The starting design is an antibody Fv modelled against a PTS EIIA type-2 domain-containing protein from Enterococcus. It sits mainly along one target helix, with CDR-H2 on one side, the light-chain loops on the other and CDR-H3 near the helix's beginning. All structures and changes in binding described here come from computer predictions, with nothing measured at the bench.

Target sequence (possibly one domain of the protein): MVKKEIMYQTNFQTKEELFQGVTAFLVDKGFATAEFEAALREREERFPTGLPSEPPAAIPHSDGTYAKEDVIVGILNEQPLEFYQMGTNKSTLLHPRIVFVLLVRDKVTHLDQLQRIIEKAKDHDFLVRLQDASDEGQFTSLIQEEL

Starting Fv: VH: EVQLVESGGGLIQPGGSLRLSCAASGLTLSDNEMSWVRQAPGKGLEWVSVIRQSGIINYADSVKGRFTISRDNSKNTLYLQMNSLRAEDTAVYYCARLSQDNDSWGQGTLVTVSS VL: DIQMTQSPSSLSASVGDRVTITCQASQDMFSIFNWYQQKPGKAPKLLIYDETKLQTGVPSRFSGSGSGTDFTFTISSLQPEDIATYYCQQLTISKITFGQGTRLEIK

A model of the two together, with the target as the first chain:
Amino acid sequence: MVKKEIMYQTNFQTKEELFQGVTAFLVDKGFATAEFEAALREREERFPTGLPSEPPAAIPHSDGTYAKEDVIVGILNEQPLEFYQMGTNKSTLLHPRIVFVLLVRDKVTHLDQLQRIIEKAKDHDFLVRLQDASDEGQFTSLIQEEL
Amino acid sequence: EVQLVESGGGLIQPGGSLRLSCAASGLTLSDNEMSWVRQAPGKGLEWVSVIRQSGIINYADSVKGRFTISRDNSKNTLYLQMNSLRAEDTAVYYCARLSQDNDSWGQGTLVTVSS
Amino acid sequence: DIQMTQSPSSLSASVGDRVTITCQASQDMFSIFNWYQQKPGKAPKLLIYDETKLQTGVPSRFSGSGSGTDFTFTISSLQPEDIATYYCQQLTISKITFGQGTRLEIK
């Protein structure tokens, strides 16, 4: 069972700050080791994870080396961050506020969860409701019940 | 002991339809990513379709729109409905669990599409 | 579109030889990379998973290496029972792709 966690209305200024913040969150909960931050940064640099949805999103992930649990963290940041679009060799820059960070131990489960999130990101109404959530409770319900 | 047993292959004319079945024992289909893989006589392996544990389905471009993968969890059986068959669909069709460290394959069932 | 280029398409070698087969993926992406052996009339058999890991019961003369887009499969000392066709396989987010295969024969 993949745990779904949230970080609502965070104030990260860059994707690098987000990687640091989400890793600290996951380490504090006992879900990851501190090396996850560097793994996210390195992977994103090589293989960007921006999704050209409306609104845009990103799905930062790494392999399962630093995972103690299977977790997806749904993040709504107050300002847009900069992520290059997946599969474009850094030719298209996107500005998501919605970020799904994946921490999954098993690679097969990892691929399944990535595919699931990509398909869900095609649901414009869902993404608008996430971005426009009125409070943390509504955001939490959307992530835990609909993602 | 995992066993995957394909059935439903045979000779069919172009434009026809067949439904392949794969009966599973020793694993639960709904807990696993399951695939159909085919191999034309004397040729290499070609992935056809997958149904993921989540229920998400993908198809190879060569069969998209003509083939439908499905599963019946109460019978623990995987299906491949093949419509609008063409000569190039002639192959042995394998049912497989293609996991990173726990692969299982059936024996294959032959589909021949010929006039 | 993801393409796998496997080389060579056929290979003839003597017992005891070191055999090397390569695969190149057309894109570098998150994926699981495996090697399969198929003997005539049989279903494929997983030998190497996740690039380098031996499946249970597979002899240590088989090995895999590589990362990103370039992957290598090696038999350190060819045995008569290793006559087969070998396939690389990549599992990606949306597709499963096999190389076209390498037919291995004994001289």

Numbering is sequential along each chain, and binder residues are marked heavy or light. The target helix runs through K107 to E119. In CDR-H2, heavy R52 and S54 meet its D112, while heavy I56 lies against Q115 and R116. Light F30, I32 and I93 cover a largely hydrophobic strip that includes target V108, L111, L114 and I118. Light D28 and D50 pair with target R46 and K107, respectively.

The first variant is light D28L/D50Y. Light D28, in CDR-L1, touches target F47 besides pairing with R46, and light D50, in CDR-L2, both rests against K107 and pairs with its charge. The predicted effect is negative, so the starting design remains the current lead. The variant has no reliable placement on the target. Removing acids that face basic residues is a plausible cause, though the two swaps cannot be separated here.

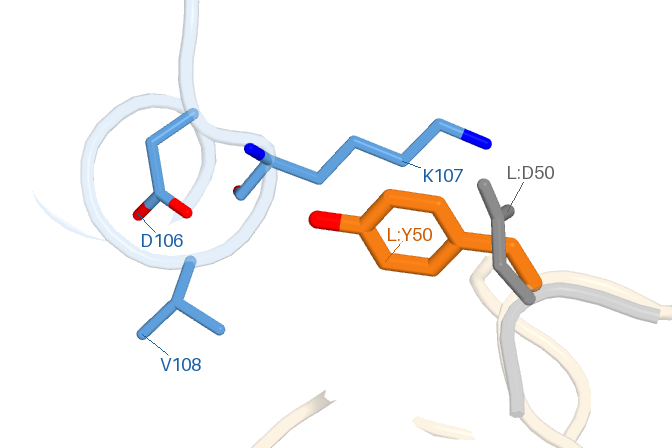
Light D50Y near target D106, K107 and V108, with the variant overlaid on the earlier design's pose and the old side chain in gray, the new one in orange and target residues in blue. Throughout, dashed lines are the polar contacts of just the one model drawn; the text follows the consensus of the predictions, so the two can differ.

Light F30Y adds a hydroxyl to a CDR-L1 ring that lies against target H61, H110, L111 and L114. Here the predicted effect is positive, and the variant becomes the current lead. The tyrosine keeps H110, L111 and L114 and trades H61 for K107, while the backbone of neighboring light M29 gains a hydrogen bond to target R43. Tyrosine probably suits this spot because it preserves the ring's fit on the leucines and offers a polar tip to their more polar surroundings.

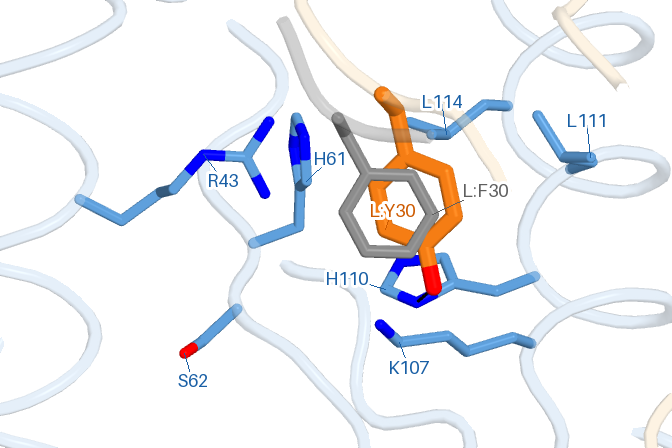
Light F30Y with target R43, H61, S62, K107, H110, L111 and L114.

Light I32V/D50W shortens a CDR-L1 side chain that touches target K107, V108 and L111, and replaces the acid paired with K107 by a large aromatic. The predicted effect is strongly negative, and both swaps are dropped. No dependable pose emerges. Valine offers less hydrophobic surface, and tryptophan cannot form a salt bridge, so either could contribute. This is another setback involving light D50, but again it has not been changed alone.

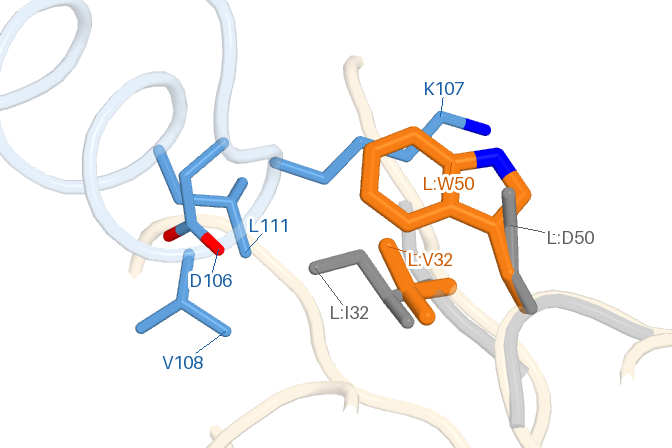
Light I32V/D50W, overlaid on the earlier design's pose, with target D106, K107, V108 and L111.

Light Y30W enlarges the ring that sits on target K107, H110, L111 and L114. The swap has a large negative predicted effect, and the tyrosine stays. The complex is too uncertain to read contacts from. My guess is that the fused rings of tryptophan are too wide for a site that accommodates a single ring.

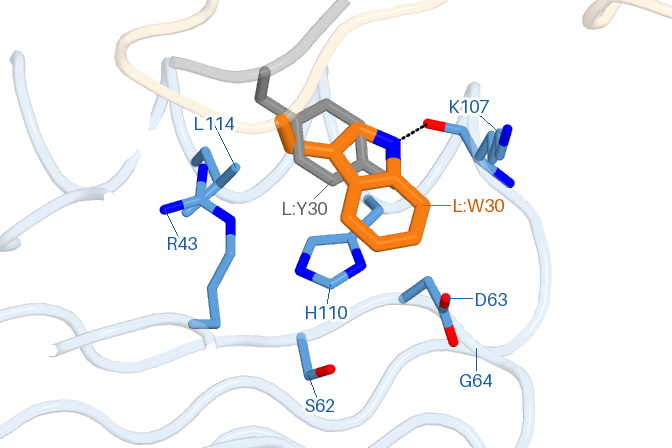
Light Y30W with target R43, S62, D63, G64, K107, H110 and L114.

Over in CDR-H2, heavy N58Y replaces an asparagine that hydrogen bonds to target Q115 in the current lead. The predicted effect is sharply negative, so heavy N58 is kept. The Fv again lacks a trustworthy position. A short amide can meet a glutamine at close range, whereas tyrosine puts its polar group much farther out and may crowd the helix.

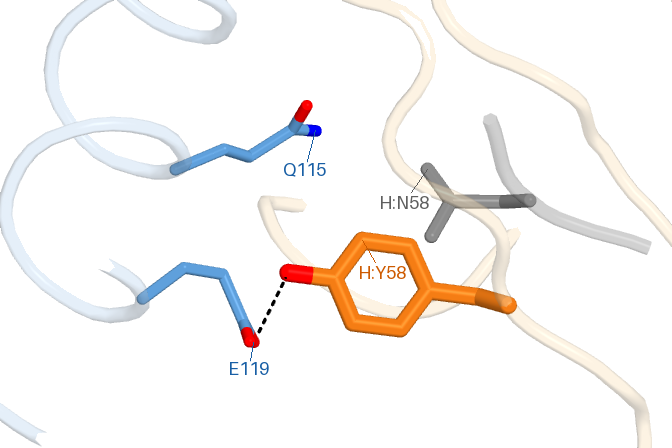
Heavy N58Y with target Q115 and E119.

Heavy R52Y changes another CDR-H2 residue, an arginine that leans on target D112 and hydrogen bonds to Q115. This swap's predicted effect is positive, and it joins light F30Y in the current lead. The new ring lies against both D112 and Q115. Around it, the backbone of light S94 gains a hydrogen bond to Q115 as heavy N58 loses its own, and light Y30 exchanges packing on K107 for a bond to that residue's backbone. Light I32 slips off L111, and heavy D101 comes near the like-charged target D106. A flat, rigid ring may cover this face of the helix better than a flexible basic chain, although the gain could also lie in these wider shifts.

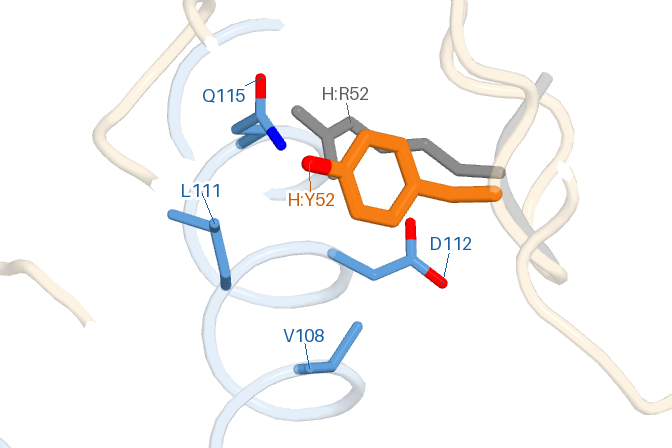
Heavy R52Y with target V108, L111, D112 and Q115.

Heavy N58H puts an imidazole in place of the asparagine, which now only grazes target Q115. The predicted effect comes out negative, leaving the current lead unchanged. Histidine does hydrogen bond to Q115, and heavy S99 gains a bond to target D106, but the link from the light S94 backbone to Q115 disappears. The ring may disturb how the two chains share that glutamine. With tyrosine also faring poorly, the position seems to prefer a compact amide.

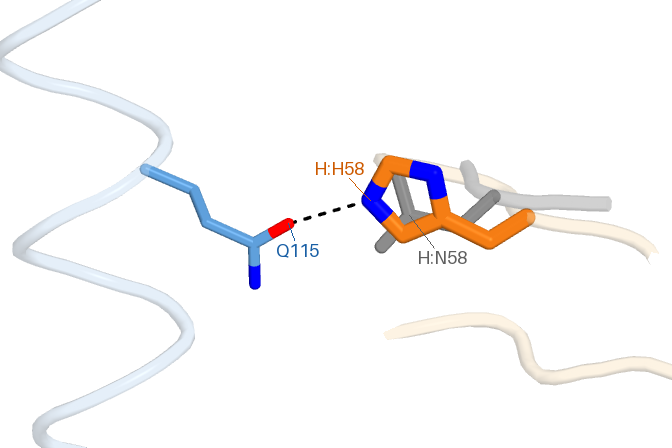
Heavy N58H with target Q115.

Heavy Y52K restores a positive charge where the tyrosine rests on target D112 and Q115. For this variant the predicted effect is negative, and heavy Y52 stays. Lysine touches D112 and hydrogen bonds to Q115, much as arginine did. Heavy N58 regains Q115 and light I32 regains L111, while heavy Q100 loses its packing on D106. Heavy E33 and D101 also move clear of target acids, which ought to help. Since both basic residues trail tyrosine, the ring's shape probably matters more here than a charge opposite to that of D112.

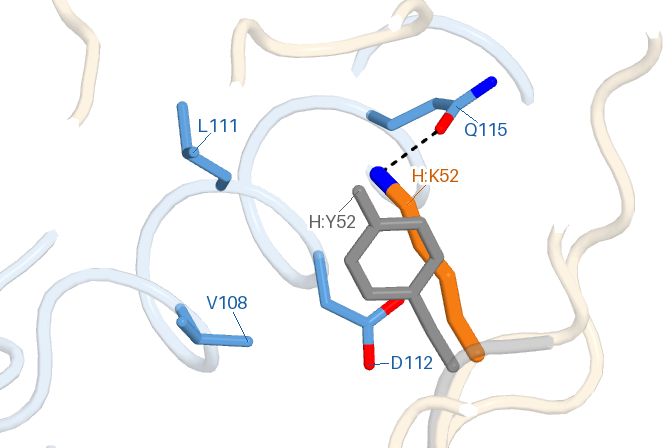
Heavy Y52K with target V108, L111, D112 and Q115.

Light D28L is now tried alone. In the current lead, this aspartate no longer pairs with target R46 and only brushes F47. The predicted effect is essentially neutral, and the swap is not kept. Leucine makes equally little contact with F47, and heavy N58 recovers its bond to Q115. The position appears to lie at the rim, where side-chain identity counts for little. That casts suspicion on light D50Y in the first variant, but only tentatively, because light D28 still had its salt bridge then.

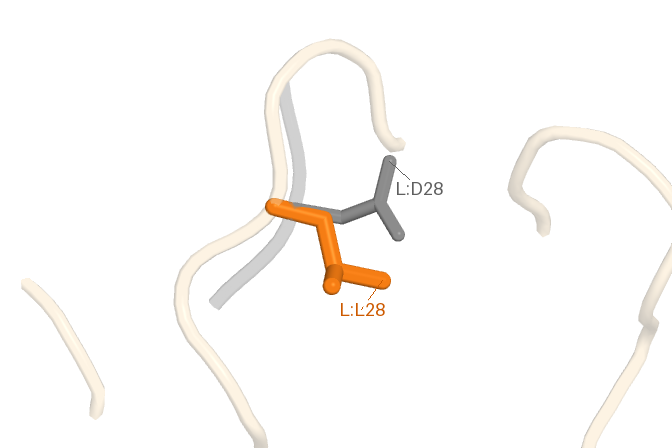
Light D28L, with no target residue near enough to be drawn.

In CDR-L3, light T92Y puts a large ring in place of a threonine that makes only glancing contact with target L111. The predicted effect is heavily negative, and the threonine is retained. With no credible pose to inspect, the cause is uncertain. Tyrosine may crowd the interface or distort the loop, since a residue that hardly touches the target need not have free space around it.

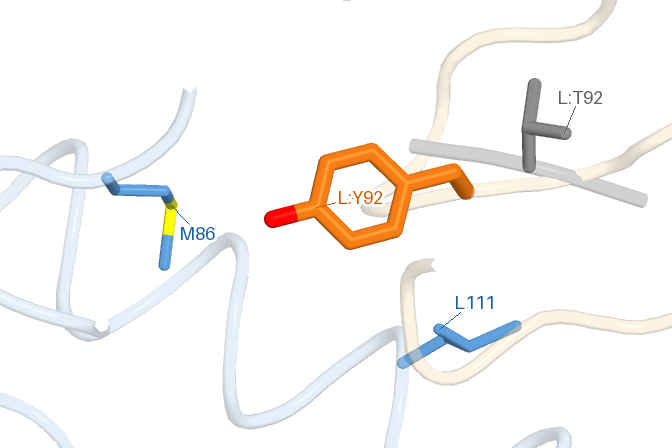
Light T92Y with target M86 and L111.

Light M29E introduces an acid in CDR-L1, where methionine rests on target M86 and hydrogen bonds to R43 through its backbone. A positive predicted effect makes this variant the current lead. Glutamate keeps both interactions, and heavy N58 bonds to Q115 again. The contacts do not really explain the gain, as that same bond returned with light D28L to no benefit. A negative charge may suit the neighborhood of R43, though no salt bridge is modelled.

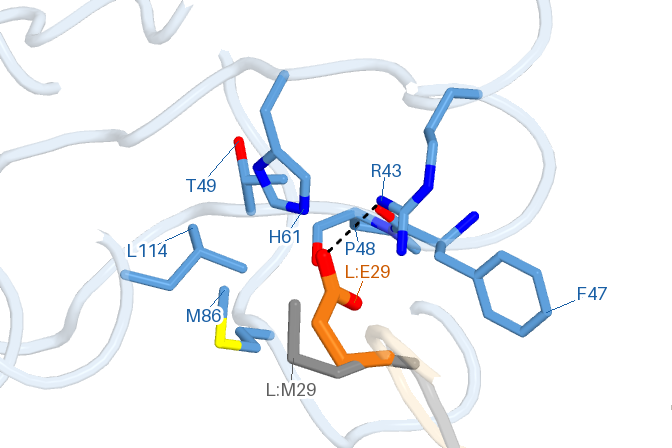
Light M29E with target R43, F47, P48, T49, H61, M86 and L114.

Light Y30F removes the hydroxyl from the ring, which at this stage lies on target H61, H110, L111 and L114. The predicted effect is negative, so tyrosine is carried forward. Phenylalanine keeps all those neighbors and adds K107, a reminder that touching more residues need not help. Tyrosine has now come out ahead in two different backgrounds. That points to the hydroxyl, although no lost hydrogen bond accounts for the difference here.

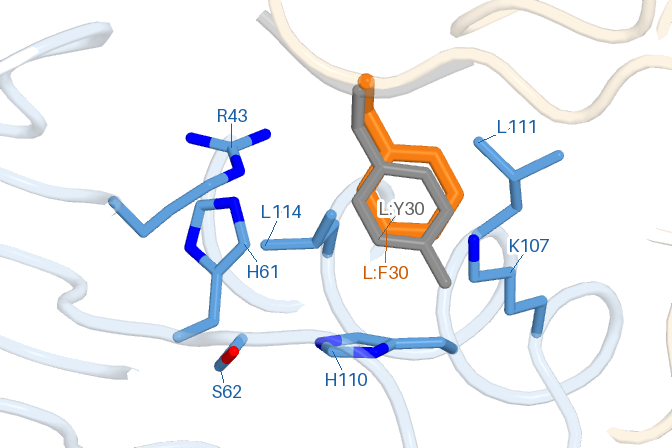
Light Y30F with target R43, H61, S62, K107, H110, L111 and L114.

The next variant changes both chains, as heavy E33A/light D28M. Heavy E33, in CDR-H1, touches target V108 but sits close to the like-charged D112, while light D28 just skims F47. Together their predicted effect is positive, and both enter the current lead. Alanine hardly reaches V108, and methionine remains marginal at F47. Heavy Y52 now settles on V108 and heavy Q53 hydrogen bonds to T109, while heavy Q100 leaves K107 and light L91 leaves L111. Relieving the repulsion with D112 and making room for CDR-H2 is an attractive explanation, but neither swap is tested alone.

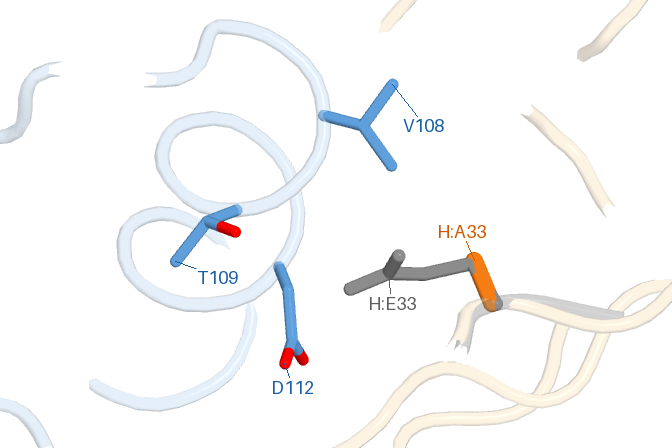
Heavy E33A with target V108, T109 and D112.

Light Y30G strips away the side chain that covers target H61, H110, L111 and L114. The predicted effect is negative, and the swap is discarded. Glycine is left with faint contact to R43 and L111, and the light E29 backbone loses its bond to R43. Heavy Y52 and light L91 move onto L111, and heavy Q100 returns to K107, apparently without making up the loss. The ring probably both covers the hydrophobic strip and steadies CDR-L1.

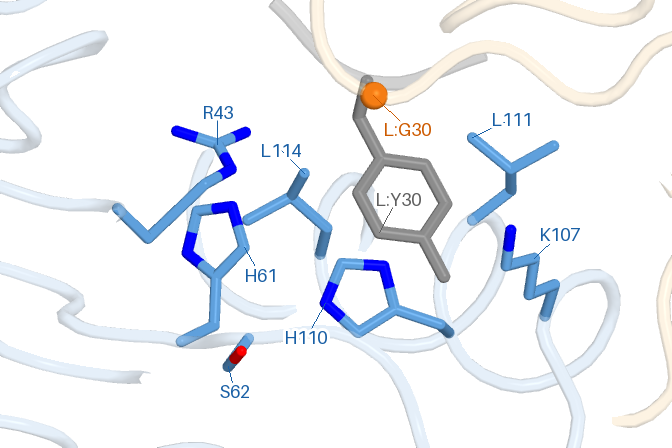
Light Y30G with target R43, H61, S62, K107, H110, L111 and L114.

The best design overall carries heavy E33A/R52Y and light D28M/M29E/F30Y. Its predicted binding is far better than that of the starting design, and its interface is modelled with confidence.

Final Fv: VH: EVQLVESGGGLIQPGGSLRLSCAASGLTLSDNAMSWVRQAPGKGLEWVSVIYQSGIINYADSVKGRFTISRDNSKNTLYLQMNSLRAEDTAVYYCARLSQDNDSWGQGTLVTVSS VL: DIQMTQSPSSLSASVGDRVTITCQASQMEYSIFNWYQQKPGKAPKLLIYDETKLQTGVPSRFSGSGSGTDFTFTISSLQPEDIATYYCQQLTISKITFGQGTRLEIK

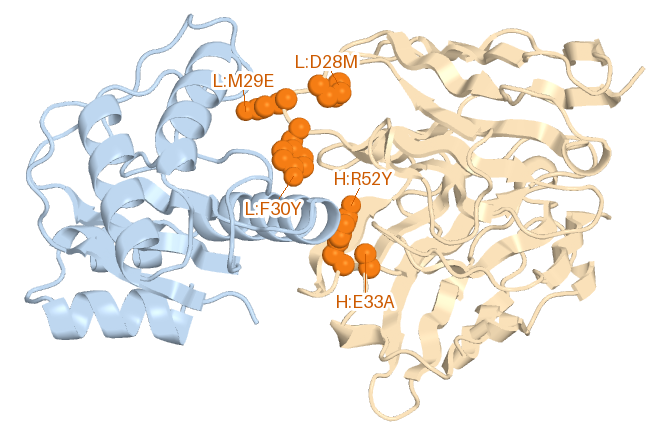
The whole final complex, with the target in pale blue, the binder in pale orange and the side chains that differ from the start as orange spheres.

For this target, the predictions favor a tyrosine from each chain on the helix. Light Y30 covers target H61, H110, L111 and L114, and does better than phenylalanine, tryptophan or glycine. Heavy Y52 lies on V108 and D112, and does better than arginine or lysine.

Around those rings, the modelled interface relies on modest polar groups. Heavy Q53 bonds to target T109, heavy S54 to D112 and heavy Q100 to D106, while heavy N58 and the light S94 backbone share Q115. Heavy I56 adds hydrophobic cover over Q115 and R116, and light I32 over K107 and V108. Glutamate is favored at light 29, which touches F47 and M86 and bonds to R43 through its backbone. Next to it, light 28 appears tolerant.

The predictions argue against rings at heavy 58 and against tyrosine at light 92. More tentatively, since the evidence comes from paired swaps, they favor keeping the light D50 salt bridge to target K107 and having a small, uncharged residue at heavy 33, where an acid would sit beside target D112.